Edits to a nanobody against a Hydrotalea lipoprotein

The starting design was a nanobody (VHH) for which modelling found no convincing placement on its target, a lipoprotein from Hydrotalea, or possibly one domain of it. All structures and binding outcomes here were computed, not measured. Residues are numbered sequentially along each chain, not by an antibody scheme.

Target: MKAKILMIFCLTGLIAGCSKNKYTTQPQLSLKSVSRTVVAKGQTLSFNIEFTDKEGDVQDSMWIQKVSKVCPTSPIANFTINFQVPNFPSTKNLKGNFDINFINNVTGTGYYYITGCGNVPDTCYFRFVLKDLAGHTSDTLVSPNIVLLP

Starting design: QVQLQESGGGLVQAGGSLRLSCAASEHTDDIVALGWFRQAPGKEREFVAAINWIFDSTYYADSVKGRFTISRDNAKRTQYLQMSSLKPEDTAVYYCAARIKRPGPRGLNDMDYWGQGTQVTVSS

Backbone model:
Amino acid sequence: MKAKILMIFCLTGLIAGCSKNKYTTQPQLSLKSVSRTVVAKGQTLSFNIEFTDKEGDVQDSMWIQKVSKVCPTSPIANFTINFQVPNFPSTKNLKGNFDINFINNVTGTGYYYITGCGNVPDTCYFRFVLKDLAGHTSDTLVSPNIVLLP
Amino acid sequence: QVQLQESGGGLVQAGGSLRLSCAASEHTDDIVALGWFRQAPGKEREFVAAINWIFDSTYYADSVKGRFTISRDNAKRTQYLQMSSLKPEDTAVYYCAARIKRPGPRGLNDMDYWGQGTQVTVSS
């Protein structure tokens, strides 16, 4: 039986502005912060990702891909995950944030488990794509290189 | 349910080329990745190549990197494996595979639907 890891997905920072048609119909992503780029065993890795969308209809799916530069064919170190964006009322010129949290190489913490390339450091990166309800996809957001320590 | 049909296999001399095709008969938009696997007689099925449709990213086994190229045509719901510089050790049944959208992590080998396979034979 595979362990299920709950990804905590927070939508914060809705903005009701006076500006009309401020954003595009393609959802836009930007990386606002990353908690650290060298992640020891048992440390969390957190991404804060800002999104914008003109129609506010981002409630289809968020896609995340981890890519290892060290063990690129390992099915454990390399994965794709998706999750449903929470349903909330759409607003014009929507702006918000995703908080995406992982934990390196420790299970049972309630954070989404990630691991690297066994007993050697894993230099990797993360890619993010948001798909809205109209079928528009964001450009791919790419993280800085992250080093996961064993 | 997704049905996959491979084509383009055959006999080829070492150093030659083949192009495999895989057409998906299913019209659902739930397919998110396509891949190729192969199985030689007496061996386990092994990963060859994959393309992720969401990230437009490609992956190759070390044994084929630089010689094989995976690509896709979204309009035709078809993927291709261009095989060049073929070697006798590439002889195998080649399987097309598809991954559909599901919650949770999906590694490179995690596929939901499989084709029937097409034989590739590389002679010395």
């Amino acid at each position: 039986m595979k362990a299920k890891i709950l990804m905590i997905f927070c939508l914060t920072g809705l903005i009701a502005g006076c500006s009309k048609n401020k954003y595009t119909t393609q959802p836009q992503l930007s990386l606002k912060s990353v908690s650290r780029t060298v992640v020891a065993k048992g440390q969390t890795l957190s991404f804060n990702i800002e999104f914008t969308d003109k129609e506010g209809d981002v409630q289809d799916s968020m896609w995340i891909q981890k890519v290892s530069k060290v063990c690129p064919t390992s099915p454990i170190a390399n994965f794709t995950i998706n999750f449903q964006v929470p349903n909330f009322p759409s607003t014009k010129n929507l702006k918000g944030n995703f908080d995406i949290n992982f934990i390196n190489n420790v299970t049972g913490t309630g954070y989404y488990y990630i691991t690297g390339c066994g007993n050697v450091p894993d230099t990797c990166y993360f890619r993010f794509v948001l798909k809205d309800l109209a079928g528009h996809t964001s450009d791919t957001l790419v993280s800085p290189n992250i080093v996961l320590l064993p | 349910q997704v049905q996959l049909q491979e084509s383009g296999g055959g006999l080829v001399q070492a150093g030659g080329s083949l192009r495999l095709s895989c057409a998906a008969s299913e019209h659902t938009d739930d397919i998110v990745a396509l891949g190729w696997f192969r199985q030689a007689p007496g061996k386990e099925r092994e990963f060859v190549a994959a393309i992720n449709w969401i990230f437009d990213s490609t992956y190759y086994a070390d044994s084929v990197k630089g010689r094989f190229t995976i690509s896709r045509d979204n309009a035709k719901r078809t993927q291709y494996l261009q095989m060049s510089s073929l070697k006798p050790e590439d002889t195998a049944v080649y399987y097309c595979a598809a991954r559909i959208k599901r919650p949770g992590p999906r590694g490179l080998n995690d596929m939901d639907y499989w084709g029937q396979g097409t034989q590739v034979t590389v002679s010395s």

Mutant 1. Phe55Trp/Pro103Ala was predicted to diminish binding relative to the starting design. It enlarged an aromatic ring in CDR2 and removed a rigid proline from CDR3. Neither design docked reliably, so contacts could not explain the difference.

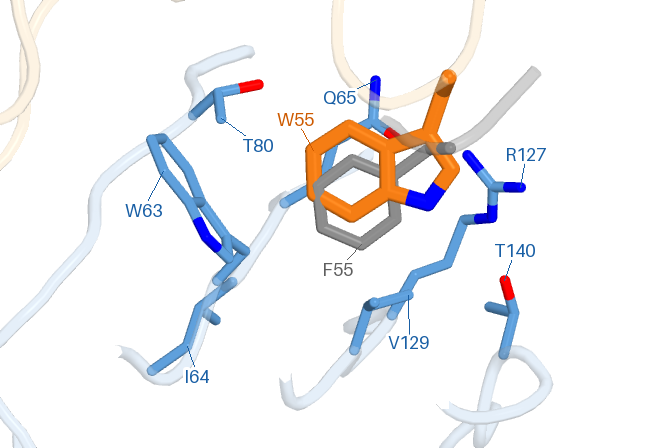
Phe55Trp near target Trp63, Gln65 and Val129, with the old side chain gray, the new one orange and target residues blue. Dashes in these pictures mark polar contacts in a single prediction; only those that persist from model to model count as bonds in the text.

Mutant 2. Ile54Ala/Phe55Tyr/Ser57Asn/Gly107Ala was predicted to be harmful. The edits made CDR2 less hydrophobic and added a methyl group in CDR3, but the placement stayed uncertain and no single cause could be identified.

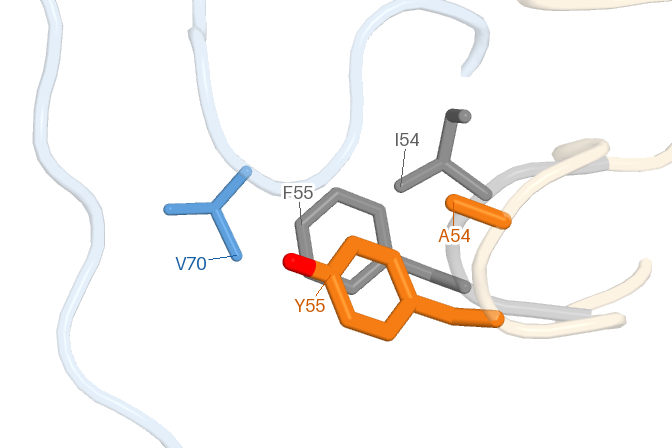
Phe55Tyr and Ile54Ala with target Val70, the old binder overlaid on the new pose.

Mutant 3. With Ser57Asp/Tyr59His/Pro103Leu/Leu108Ala, the modelled interface deteriorated. CDR2 gained an acid and CDR3 had its hydrophobic bulk redistributed, again without a dependable pose to interpret.

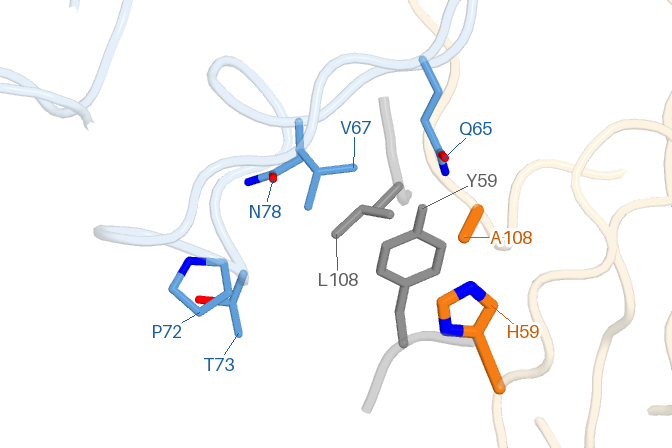
Leu108Ala and Tyr59His near target Gln65, Val67, Thr73 and Asn78.

Mutant 4. Arg106Ser was predicted to weaken binding. Removing this long, positive CDR3 side chain left the docking unresolved, and the starting design remained the current lead.

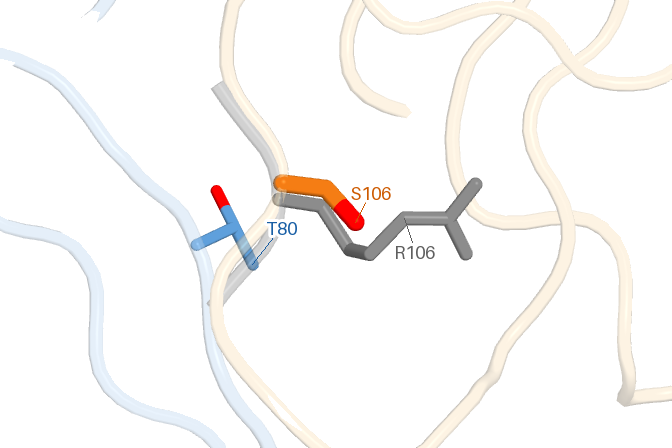
Arg106Ser beside target Thr80.

Mutant 5. Asn109Arg was predicted to boost binding, and the mutant became the current lead. A credible pose appeared, with the new CDR3 arginine resting against Thr73 in a target loop. Its longer reach may have helped to anchor CDR3.

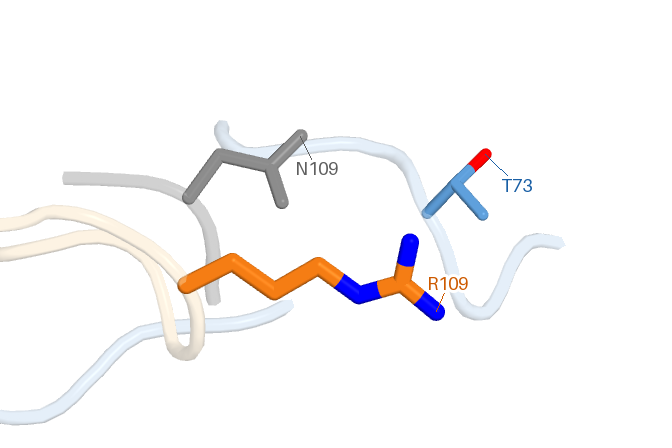
Asn109Arg and target Thr73, the old binder overlaid on the new pose.

Mutant 6. Val32Ile was predicted to weaken binding sharply. In the current lead, this CDR1 valine lay against Trp63 on a target strand. One extra carbon was enough to unsettle the whole pose, suggesting little spare room there.

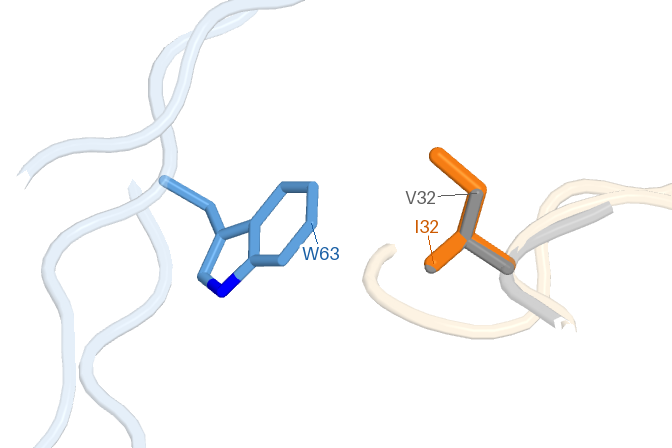
Val32Ile and target Trp63, the mutant overlaid on the earlier pose.

Mutant 7. The modelled interface deteriorated badly with Ile54Val/Lys101Tyr/Leu108Gly. Binder Ile54 had touched target Trp63 and Val129, Lys101 had lain along Trp63 and Asn82, and Leu108 had covered Gln65, Asn78 and Phe79. With all of these supports altered together, the pose dissolved and blame could not be apportioned.

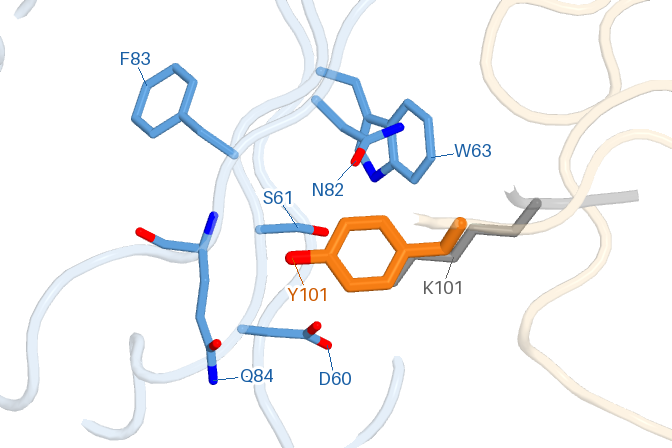
Lys101Tyr near target Asp60, Trp63 and Asn82.

Mutant 8. Pro105Arg was predicted to be harmless, leaving the current lead in place. The arginine kept proline's contacts with target Phe79 and Ile81, reached Tyr113, and hydrogen-bonded to Thr115 and the Ile76 backbone. Other CDR3 backbone bonds formed, but binder Leu108 left target Gln65 and Phe79, so gains and losses may have cancelled.

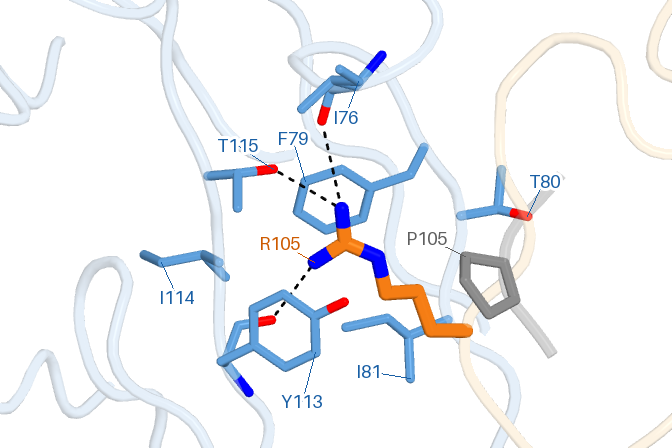
Pro105Arg among target Ile76, Phe79, Ile81, Tyr113 and Thr115.

Mutant 9. Asn52Leu/Ile54Ala/Ser57Arg was predicted to be very harmful. Binder Asn52 and Ser57 had only grazed the target around Gln65, whereas Ile54 had sat against Trp63 and Val129. The mutant no longer docked convincingly, perhaps because alanine gave up that hydrophobic contact or the larger neighbours crowded the surface.

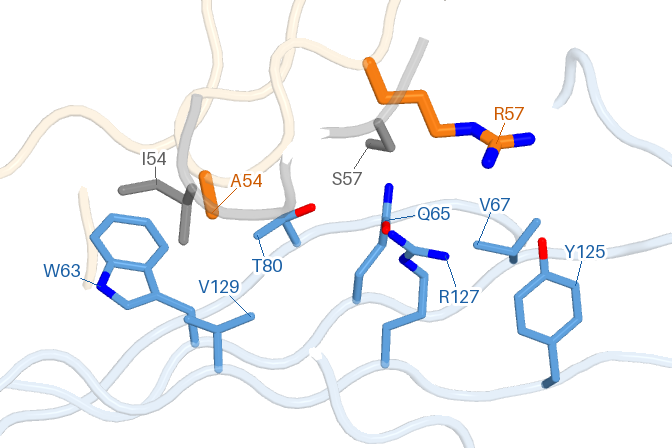
Ile54Ala and Ser57Arg near target Trp63, Gln65, Arg127 and Val129.

Mutant 10. Asn52Asp/Pro103Glu/Pro105Tyr/Arg106Ser was predicted to strengthen binding and was carried forward. Binder Tyr105 retained target Phe79 and Ile81, added Met1 and Tyr112, and hydrogen-bonded to the Tyr113 backbone, while both new acids made only glancing contact. Ser106 preserved arginine's backbone pairing with target Thr80, so an edit unfavorable alone in the starting design was accommodated here.

Elsewhere, binder Gly104 paired with the target Asn82 backbone, Ser57 bonded to Gln65 and Arg109 to the Thr73 backbone, although Leu108 left Gln65 and Phe79. Losing the prolines may have let CDR3 align better with the target strand.

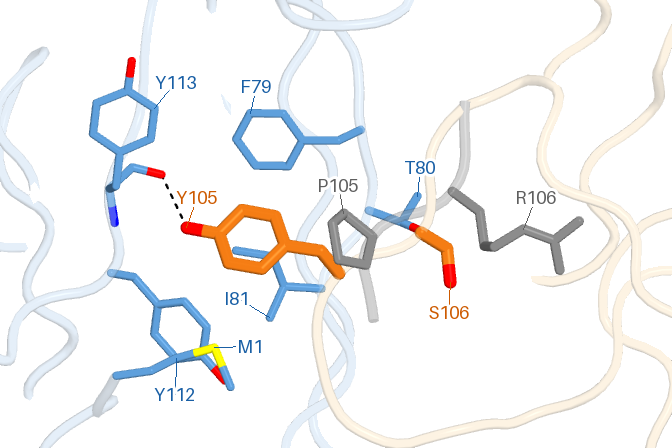
Pro105Tyr and Arg106Ser near target Phe79, Thr80, Ile81 and Tyr112.

Mutant 11. With Val32Thr/Trp53Leu, the modelled interface improved, giving a new current lead. Threonine, close to valine in shape, stayed against target Trp63, and neither residue at binder position 53 engaged the target consistently. The benefit may have been indirect, since binder Asp52 gained a hydrogen bond to target Thr80 and Phe55 reached Thr140.

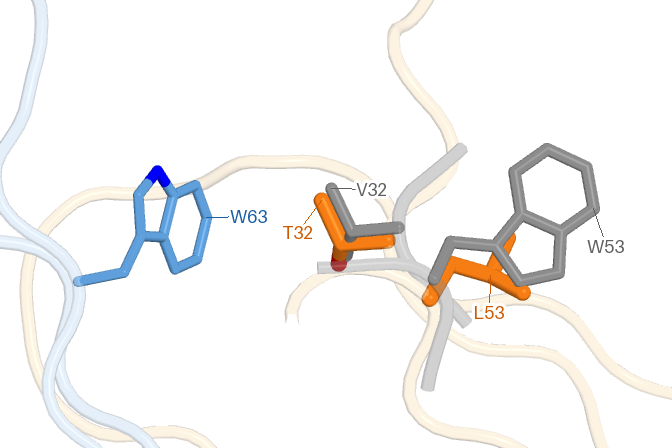
Val32Thr and Trp53Leu with target Trp63.

Mutant 12. Ile54Arg/Lys101Ser/Gly104Tyr/Tyr105Phe was predicted to diminish binding greatly. Binder Ile54 and Lys101 had flanked target Trp63, the lysine also forming a salt bridge with Asp60. Gly104 had paired with the target Asn82 backbone, and Tyr105 had bonded to that of Tyr113. No reliable pose survived, and the lost charge pair, lost hydroxyl or added bulk could each have contributed.

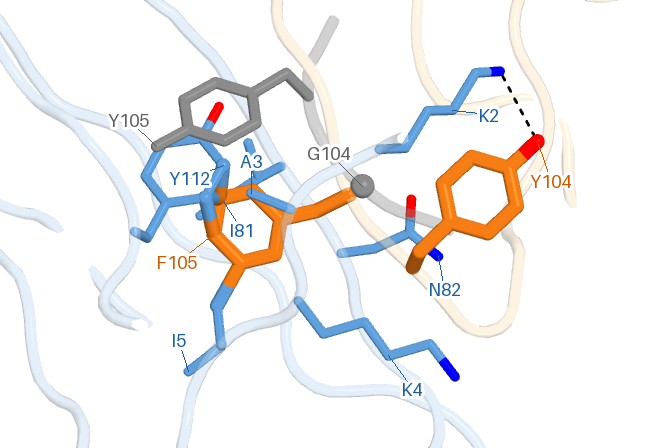
Tyr105Phe and Gly104Tyr near target Ile81, Asn82 and Tyr112.

Mutant 13. Glu103Asp/Ser106Tyr was predicted to be harmful. The shorter acid still only brushed the target, while Tyr106 kept the backbone pairing with Thr80 and spread over Trp63, Thr80 and Asn82. However, binder Phe55 lost target Thr140, Ser57 its bond to Gln65, and Arg109 its contact with Pro75. The ring may have gained local contact by displacing its neighbours.

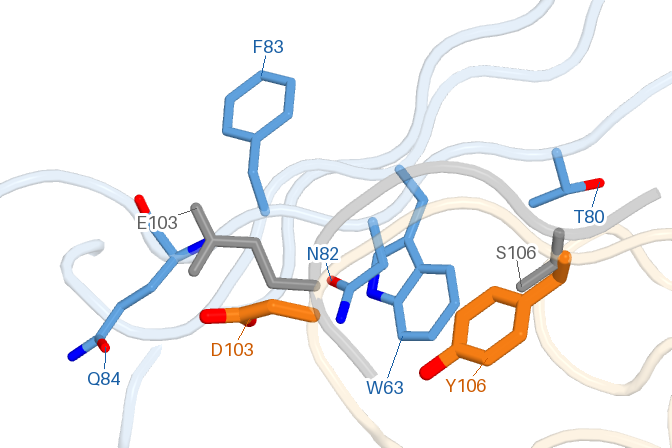
Ser106Tyr and Glu103Asp near target Trp63, Thr80, Asn82 and Gln84.

Mutant 14. Tyr59Glu/Tyr105Trp/Leu108Asn was predicted to boost binding, and the mutant took over as the current lead. Where leucine had skimmed a target loop, Asn108 nestled against Gln65, Asn78 and Phe79. It hydrogen-bonded to Gln65, Thr80 and the backbones of Lys66 and Thr80, and paired its own backbone with that of Asn78. An amide both donates and accepts hydrogen bonds, which plausibly suited this polar site, though the edit was not tested alone.

Binder Glu59 gave up tyrosine's bond to target Gln65, and Trp105 kept only Phe79. Binder Asp52 switched from target Thr80 to Gln65, Ile54 regained Val129, Phe55 moved its backbone bond from Arg127 to Thr140, and Thr32 eased away from Trp63.

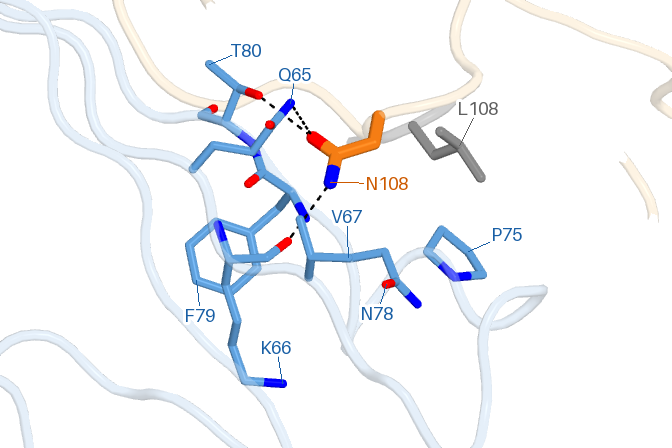
Leu108Asn among target Gln65, Lys66, Asn78, Phe79 and Thr80.

Mutant 15. Under Thr32Val/Arg102Tyr/Asn108Ser, the modelled interface deteriorated severely. Binder Val32 and Tyr102 both gained contact with target Trp63, and position 102 kept its backbone bond to Asn82. But Ser108 merely grazed target Asn78, apparently too short to sustain asparagine's network, which was the likeliest cause. Binder Phe55 also lost target Thr80 and its bond to Thr140, and Arg109 left Thr73.

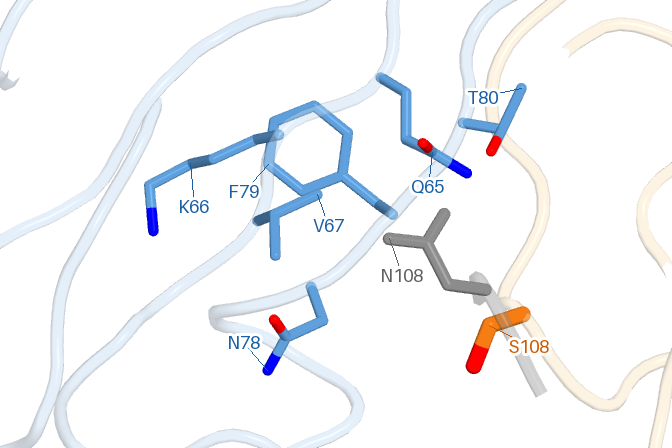
Asn108Ser among target Gln65, Lys66, Asn78 and Thr80.

Mutant 16. Thr32Ser/Ile54Thr was predicted to weaken binding substantially. Ser32 lost threonine's faint contact with target Trp63. Thr54 still met Trp63 and Val129, but offered these hydrophobic residues a smaller, more polar surface. The seating apparently shifted, as binder Phe55 left target Thr80 and Asn108 lost its bond to Gln65.

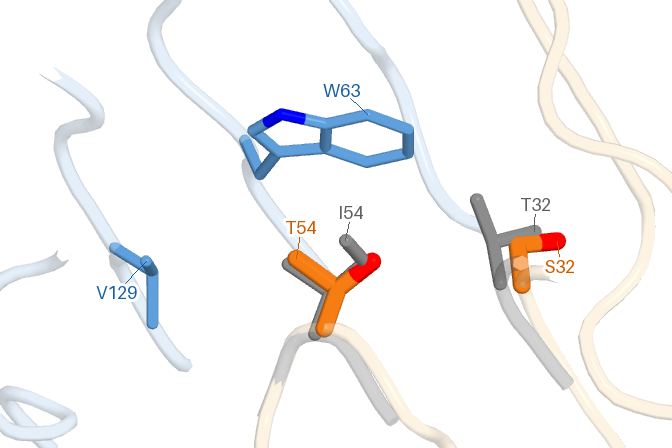
Ile54Thr and Thr32Ser near target Trp63 and Val129.

Mutant 17. Phe55Trp/Arg109Leu was predicted to be strongly harmful. Tryptophan covered most of phenylalanine's patch, including target Trp63, Gln65, Arg127 and Val129, and bonded to Thr80, but lost Thr140. Leu109 did not hold arginine's contact with target Thr73. Binder Asp52 and Ser57 lost their bonds to target Gln65 and Arg127, respectively, and Ile54 left Val129. Either the larger ring or the missing arginine could have been responsible.

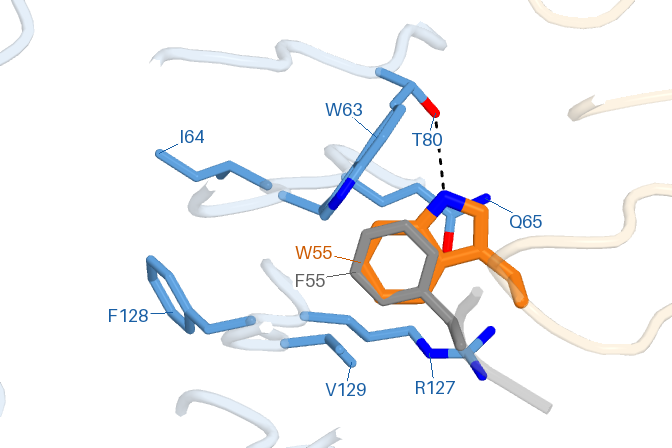
Phe55Trp among target Trp63, Gln65, Thr80, Arg127 and Val129.

Mutant 14 was the best design overall, with a confidently modelled interface and far better predicted binding than the start. It carried Val32Thr/Asn52Asp/Trp53Leu/Tyr59Glu/Pro103Glu/Pro105Trp/Arg106Ser/Leu108Asn/Asn109Arg.

Final design: QVQLQESGGGLVQAGGSLRLSCAASEHTDDITALGWFRQAPGKEREFVAAIDLIFDSTEYADSVKGRFTISRDNAKRTQYLQMSSLKPEDTAVYYCAARIKREGWSGNRDMDYWGQGTQVTVSS

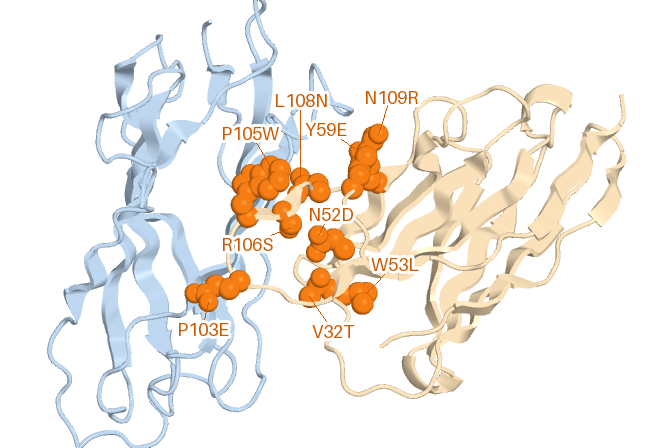
The whole final complex, with the target pale blue, the binder pale orange and side chains that differ from the start as orange spheres.

The predictions favored a binder that covered the target's strands around Trp63 and Val129 with hydrophobic CDR2 side chains, Ile54 and Phe55, supported by hydrogen bonds from Asp52 to target Gln65 and from Ser57 to Arg127. Binder Lys101 also lay against Trp63, though close to the like charge of target Lys131.

In CDR3, they favored backbone bonds from binder Arg102, Gly104, Ser106 and Asn108 along target Asn78 to Asn82, an amide at 108 to link Gln65 and Thr80, and arginine at 109 against Thr73. That arginine was the only edit to improve predicted binding on its own. Position 105 accepted varied side chains over target Phe79, while 32 seemed to suit one the size of valine or threonine.

The models argued against isoleucine at 32. Less firmly, because these edits came in combinations, they also discouraged replacing Ile54, Phe55, Lys101 or Arg109, shortening the side chain at 108, or putting tyrosine at 104 or 106.